The binder covers a mostly helical patch at the N-terminal end of the target, the beta-soluble NSF attachment protein from Sauria. The sequence used here may represent just one domain of that protein.

Target sequence: SANKCLLKVAGYAAQLEQYQKAVEIFEQVGTSTMDNPLLKHSAKDYFFKAALCHFLVDELNAKLALEKYEEMFPAFTDSRECKLLKKLLEAHEEQNCEAYTEAVKEFDSISRLDQWLTTMLLRIKKSIQGESEGDLK

Starting binder sequence: DIERLVEEIEEIKEEIKELIERFLENAEIVLQAEDEGGDGDDASEAENILEEIFDEIDDAIWELEEWYREYQELQREREEGERRN

Folding the sequences together gives this model.
């Protein structure tokens, strides 16, 4: 109950670009739930959202966070969310907007993206497009 | 005008940040009270207070999105008018 409210507030903090505050909440809830057999499936979502917030700070923060989350929560490595994050980091590093978009579309086709995730993923994509605008009009 | 919309957007953003801070402060108090063996009456009342603050945040977010939409439309209309002249 309290965690549910905390998660919603973390989402709003991220919308207002208070990414560090959002990270702190998502990581706290993720850490508190990752050892609970009934709740560990939810923990992957919280670490996923935290990683996206790190990504919005910069690419290096996202890479470091991902390594940390895989060490803390080994089951995260096999999640679709972690696999998506790795694809997004590779596409972002290569400045490949098309690979980024295809990875997001593939994920969305299996696990429907909500509005919050779409917003965060588009914000990250814009940093690629700003660096890639020479290819487009 | 656009300058007034920018002021409104900045004001509502600050309001939301303050509401988020209030929410988190109250959530910490509620969780601490529940740990100390509260029997539900205080916890239930505190949860209602948190829900009210959350609803205020939700309403303010909606208003912010509306202000952004208006701002973007005015920017587009200004750019179109300049191109015609």
């Amino acid at each position: 109950s309290a965690n549910k409210c905390l998660l919603k507030v973390a989402g709003y903090a991220a919308q207002l670009e208070q990414y560090q505050k959002a990270v702190e909440i998502f990581e706290q809830v993720g850490t508190s739930t990752m050892d609970n057999p009934l709740l560990k499936h939810s923990a992957k979502d919280y670490f996923f959202k935290a990683a996206l917030c790190h990504f919005l700070v910069d690419e290096l923060n996202a890479k470091l966070a991902l390594e940390k989350y895989e060490e803390m929560f080994p089951a995260f490595t096999d999640s679709r969310e972690c696999k998506l994050l790795k694809k997004l980091l590779e596409a972002h590093e290569e400045q490949n907007c098309e690979a980024y978009t295809e990875a997001v579309k593939e994920f969305d086709s299996i696990s429907r993206l909500d509005q919050w995730l779409t917003t965060m993923l588009l914000r990250i994509k814009k940093s690629i497009q700003g660096e890639s605008e020479g290819d487009l009009k | 005008d656009i300058e007034r919309l920018v002021e409104e957007i900045e004001e509502i953003k600050e309001e939301i940040k303050e509401l988020i801070e209030r929410f988190l402060e109250n959530a910490e108090i509620v969780l601490q009270a529940e740990d100390e063996g509260g029997d539900g009456d205080d916890a239930s009342e505190a949860e209602n207070i948190l829900e009210e603050i959350f609803d205020e945040i939700d309403d303010a977010i909606w208003e912010l999105e509306e202000w952004y939409r208006e701002y973007q439309e005015l920017q587009r209309e200004r750019e179109e008018g300049e191109r015609r002249n």

The helical part of the patch is formed by target residues A2, N3, C5, L6, K8, V9, Y12, A13, Q15, L16, K21, I25 and Q28, while S1, E17 and Q18 lie in loops. All structures and outcomes described here come from computational prediction, and none was measured at the bench. Each step introduces one or more mutations into the reference, the best design up to that point, and is compared with it. The first reference is the starting binder, which has no reliably predicted placement on the target.

Step 1 changes F to W at position 23, in the binder's first helix, and I to L at position 61, in its second. The variant is predicted to bind more weakly. Tryptophan enlarges an aromatic side chain, and leucine moves the branch point of an aliphatic one. Neither version of the binder settles into a dependable position, so no contact explains the decline, and the starting design stays as the reference.

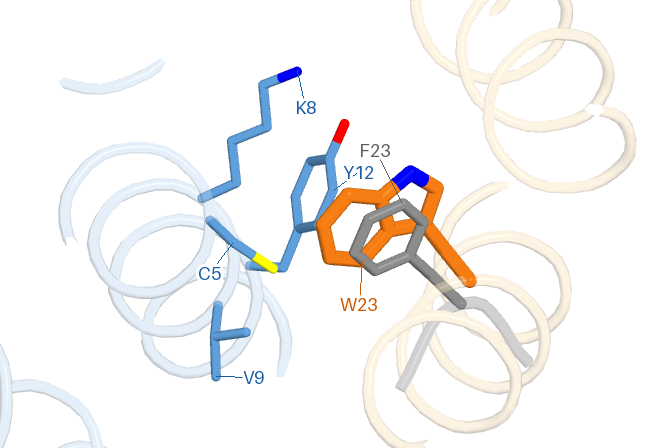
F to W at binder position 23 beside target C5, K8, V9 and Y12, with the old binder laid onto the new pose, the old side chain in gray, the new one in orange and the target residues in blue. These views use one predicted model apiece and draw its polar contacts as dashes; the description keeps to bonds found in a majority of the models.

Step 2 combines K to L at position 17 with F to L at position 23, both in the first helix. The predicted effect is negative. The pair removes a positive charge and an aromatic ring, but the binding geometry remains uncertain and their contributions cannot be separated. Both are dropped.

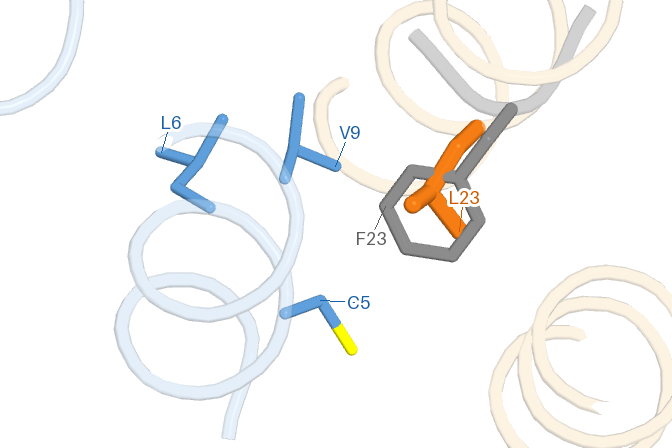
F to L at binder position 23, shown with target C5, L6 and V9.

Step 3 tests F to L at position 23 alone, and this is predicted to weaken binding. Leucine keeps the site hydrophobic but is smaller and lacks a flat ring. The result suggests that hydrophobicity alone does not replace phenylalanine here, although no trustworthy contacts are available to show why. The binder keeps F23.

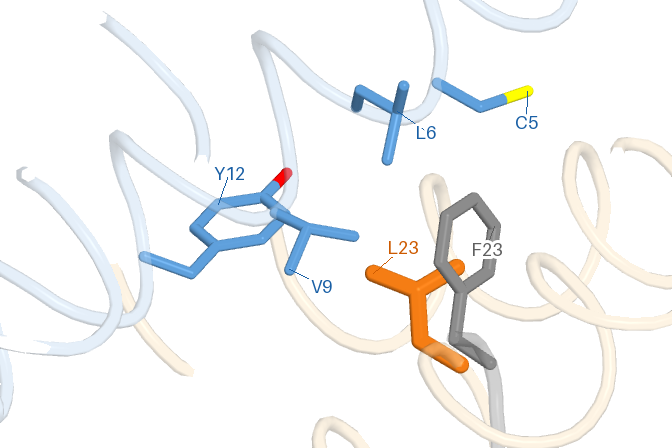
F to L at binder position 23, with target C5, L6, V9 and Y12 nearby.

In step 4, the mutation is L to R at position 24, and the product is expected to be a weaker binder. A long, charged side chain replaces a compact nonpolar one in the first helix. That would be costly if the site needs to be buried, but the placement is too uncertain to establish this. L24 is retained.

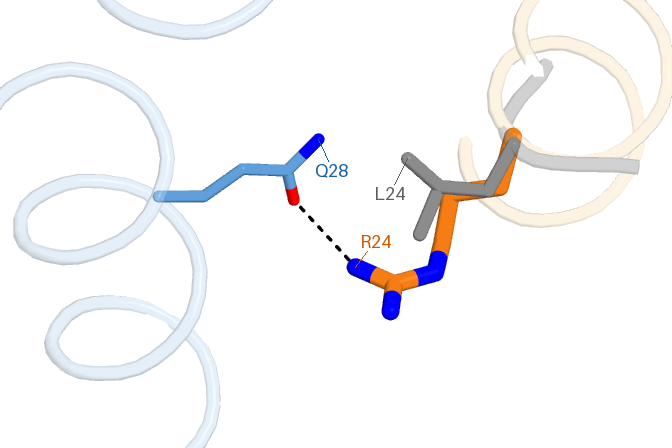
L to R at binder position 24 near target Q28, with the old binder superimposed on the new pose.

Step 5 makes the mutations L to F at position 24, F to L at position 54 and I to L at position 61. Together they are predicted to weaken binding. All these sites stay hydrophobic, with the first helix gaining a ring and the second losing one. The reshaped surface still finds no definite fit on the target, and the set is discarded without any one mutation being identified as the cause.

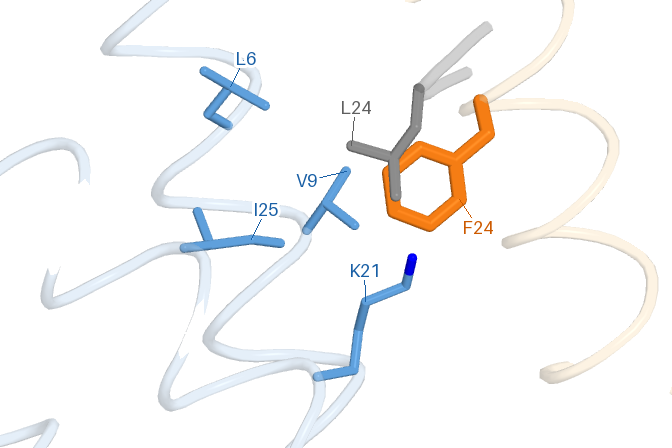
L to F at binder position 24, among target L6, V9, K21 and I25.

Step 6 introduces L to I at position 31, E to N at position 47 and F to W at position 54. This design is predicted to bind more weakly. The first helix gains a beta-branched residue, while the second loses a negative charge and acquires a bulkier ring. With the complex still poorly defined, contacts offer no explanation, and none of the mutations is kept.

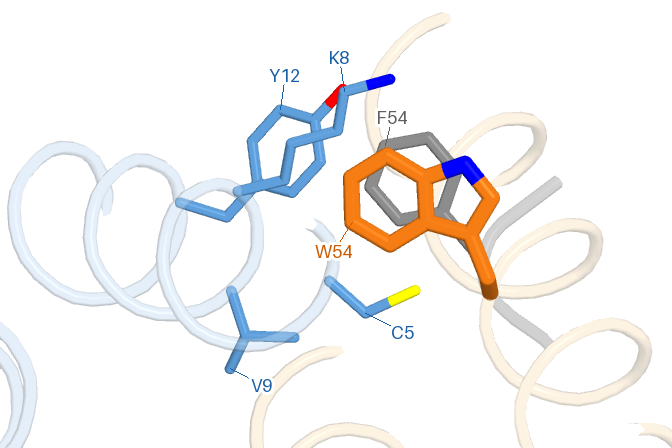
F to W at binder position 54, shown with target C5, K8, V9 and Y12.

For step 7, F to H at position 23, the predicted effect is negative. Histidine preserves a flat ring but is smaller and more polar. Its placement is again unreliable, so the evidence is limited to a preference for phenylalanine over both single replacements tested so far. The reference is unchanged.

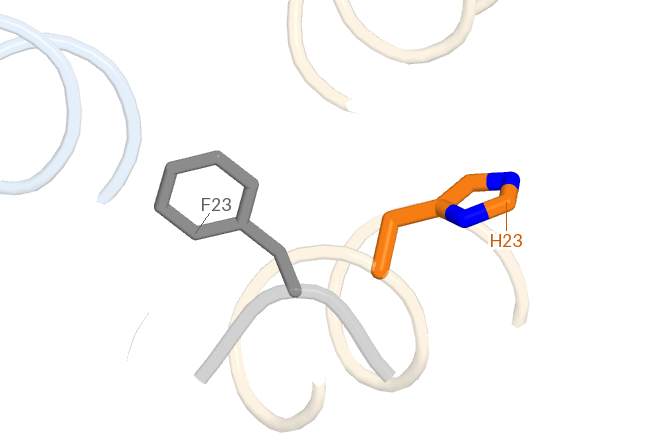
F to H at binder position 23, with the old binder laid onto the new pose and no target residue close enough to be drawn.

Step 8 pairs K to F at position 13 with F to L at position 23, giving what is expected to be a weaker binder. A ring added earlier in the first helix does not make up for the one removed, and the interface stays unresolved. Because L23 is unfavorable by itself, the result says little about F13. Neither is carried forward.

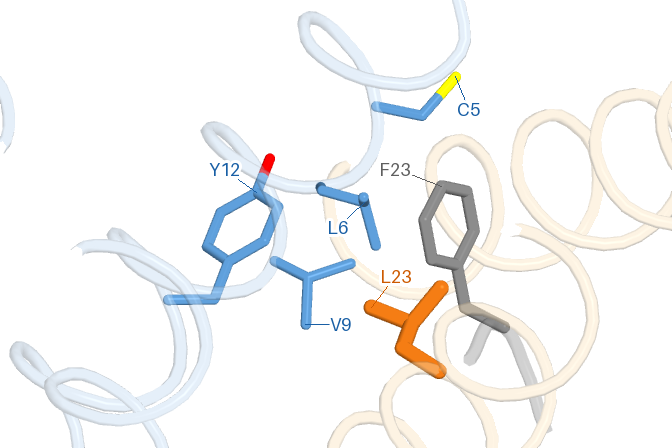
F to L at binder position 23, drawn alongside target C5, L6, V9 and Y12.

Step 9 brings together I to V at position 20, F to L at position 23 and E to K at position 47. The combination is predicted to bind more weakly. It shrinks hydrophobic side chains in the first helix and reverses a charge in the second, without producing a credible docking arrangement. L23 again obscures the role of the accompanying mutations, and the starting design remains the reference.

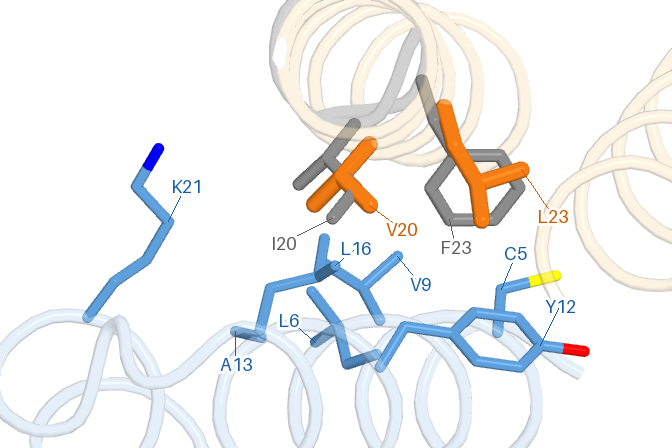
I to V at binder position 20 and F to L at position 23, with target C5, L6, V9, Y12, A13, L16 and K21.

Step 10 changes D to E at position 58, in the second helix, and the design is predicted to bind much more tightly. The binder now takes up a well-defined position, in which E58 hydrogen bonds to target Y12 and also lies against it. Glutamate has the same charge as aspartate but is longer by a methylene group. That extra reach plausibly lets the carboxylate meet the tyrosine hydroxyl, and glutamate's greater preference for helices may also help.

This design becomes the reference. Its first helix places F23 against target L6 and V9, I20 against Y12, and K13, I16 and K17 against L16. From the second helix, I61 joins E58 at Y12.

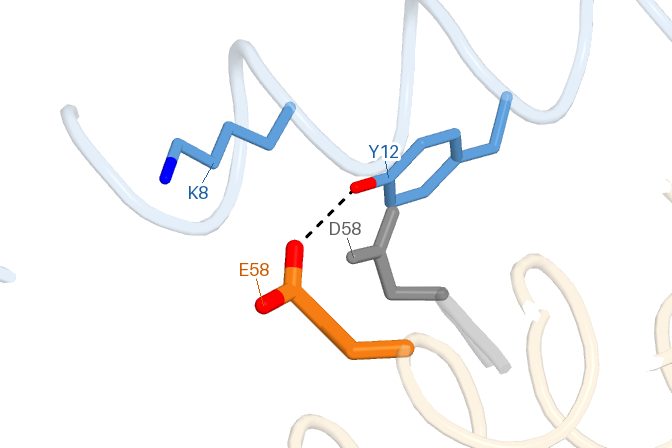
D to E at binder position 58, next to target K8 and Y12.

Step 11, F to N at position 23, is predicted to weaken binding sharply. In the reference, the phenylalanine ring covers the nonpolar side chains of target L6 and V9. With the small, polar asparagine in its place, the binder no longer has a dependable position at all. A reasonable inference is that this site needs a large nonpolar ring of about phenylalanine's shape, which also agrees with the earlier leucine, histidine and tryptophan variants. F23 stays.

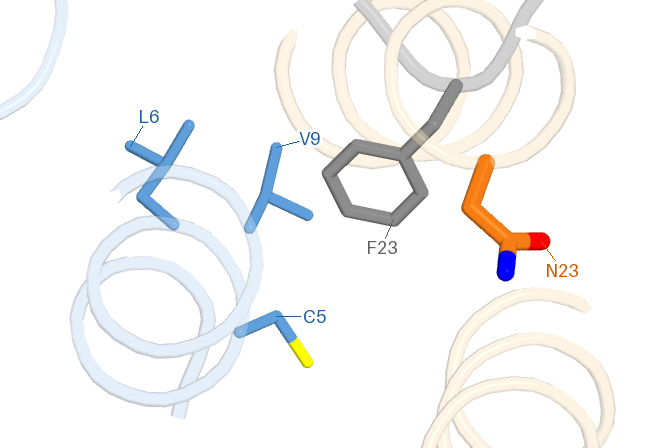
F to N at binder position 23, facing target C5, L6 and V9.

Step 12 changes K to A at position 17, and the predicted effect is negative. The lysine rests against target L16 and Q18, whereas alanine only grazes target K21. Binder I20 also loses its contact with target Y12. The long side chain of lysine therefore appears to serve as packing surface, and shortening it may shift the neighboring helical turn as well. The reference keeps K17.

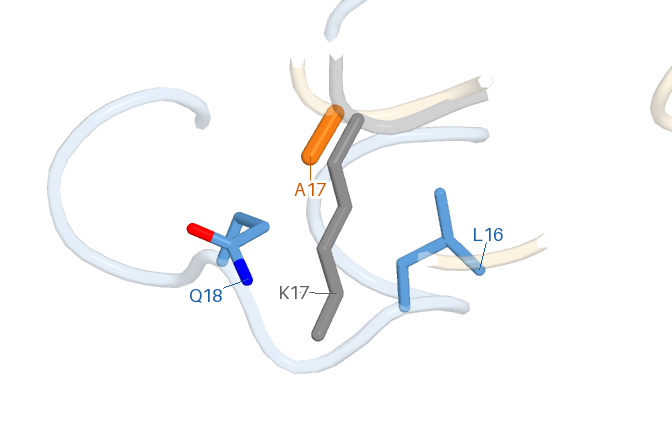
K to A at binder position 17, shown with target L16 and Q18.

Step 13 combines K to R at position 13 with A to F at position 27. The result is expected to be a stronger binder. R13 keeps the lysine's contact with target L16 and adds a salt bridge to target E17, a pairing that suits arginine's long reach and broad charged group. Further along the first helix, A27 has no consistent contact with the target, but F27 reaches A2 and L6, extending the nonpolar coverage beside F23. Either gain could account for the outcome, and both mutations enter the new reference.

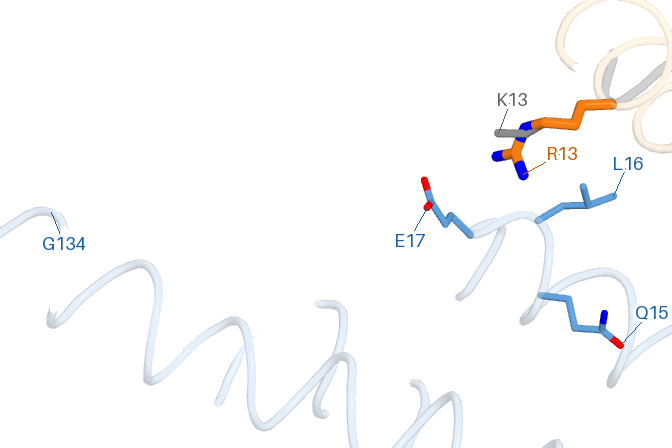
K to R at binder position 13, with target Q15, L16, E17 and G134.

Step 14 introduces E to M at position 10, V to F at position 30 and I to V at position 61. This set is predicted to strengthen binding. Position 10 makes no sustained target contact with either side chain. F30 reaches target A2, which V30 does not steadily touch, and V61 remains against target Y12 just as the larger isoleucine does. The added aromatic contact is the most visible difference, but it is not tested alone and cannot be given the credit. All the mutations pass into the new reference.

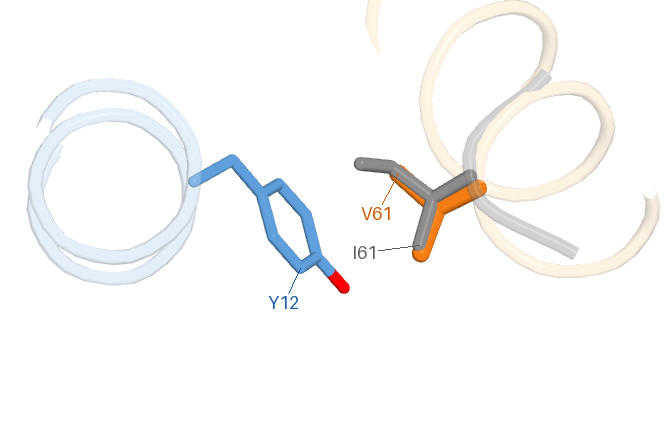
I to V at binder position 61, beside target Y12.

In step 15, R to T at position 13 is paired with F to R at position 30, and the design is predicted to bind far more weakly. The reference has R13 against target L16 and E17, and F30 against target A2; the variant cannot be placed reliably. Threonine is short and uncharged, so it cannot reproduce the salt bridge, while arginine brings a charge to a nonpolar contact. Disturbing both ends of the first helix's contact surface probably explains the size of the loss, although the share of each is unknown. Both mutations are rejected.

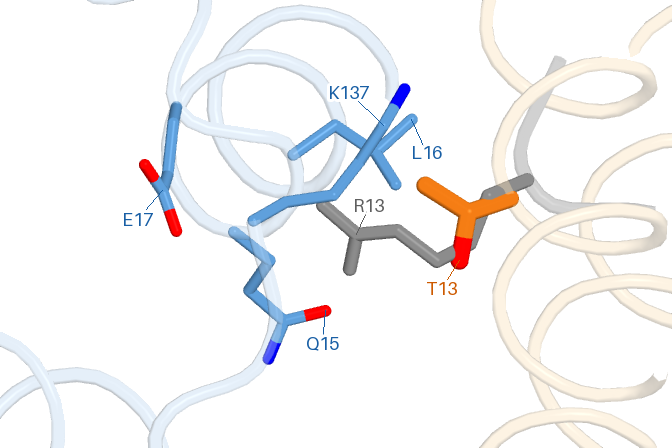
R to T at binder position 13, shown with target Q15, L16, E17 and K137.

Step 16 makes the mutations I to M at position 16, E to Q at position 21 and V to A at position 61. The predicted effect is essentially neutral. Binder M16 keeps the isoleucine's contact with target L16 and also reaches Y12. Q21 hydrogen bonds to target K21, which the glutamate only brushes, and A61 still touches Y12. The new contacts may be worth little, or they may be offset by the smaller side chain at position 61 and the lost negative charge. The reference is retained.

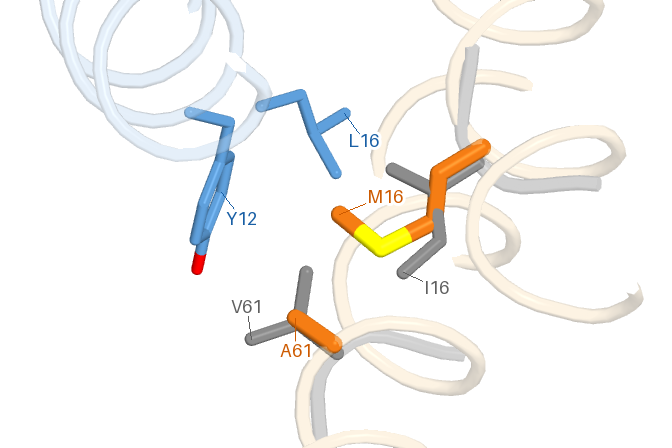
I to M at binder position 16 and V to A at position 61, with target Y12 and L16.

The best design overall is the one from step 14, which differs from the start by carrying M10, R13, F27, F30, E58 and V61. It is predicted to bind much more tightly than the starting binder, and its interface is modelled with confidence.

Final binder sequence: DIERLVEEIMEIREEIKELIERFLENFEIFLQAEDEGGDGDDASEAENILEEIFDEIEDAVWELEEWYREYQELQREREEGERRN

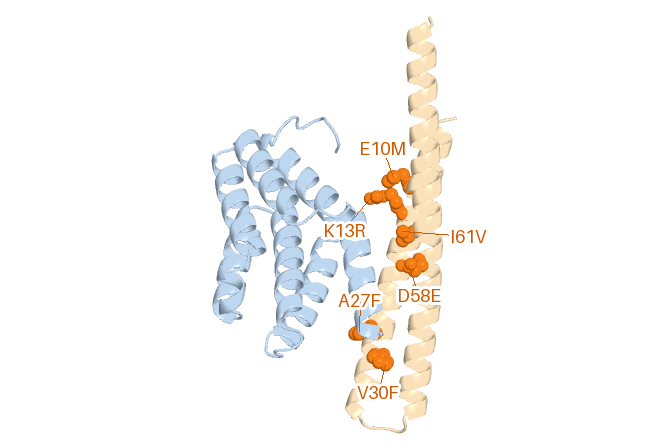
The complete final complex, with the target in pale blue, the binder in pale orange and the side chains that differ from the start as orange spheres.

On this target, the predictions favor a continuous, largely nonpolar face with polar contacts at its margins. Binder F23 covers target C5, L6 and V9, and F27 and F30 extend the aromatic strip to A2. Binder I20 fits against target V9, Y12 and A13, and L24 meets I25. From the second helix, F54 lies against target C5, K8 and V9, while E47 hydrogen bonds to S1.

Target Y12 is best served by glutamate at binder position 58, the single mutation with the clearest predicted benefit, together with the aliphatic I57 and V61. Position 61 appears to tolerate some variation in size. Around target L16, the favored arrangement is a nonpolar residue at binder position 16 and long basic side chains at positions 13 and 17, with R13 also pairing with target E17.

The predictions argue against replacing F23 with smaller or more polar residues, putting arginine at position 24, trimming K17 to alanine, shortening E58 to aspartate, and giving up R13 and F30 together. They also suggest that additional contacts do not necessarily make a stronger binder.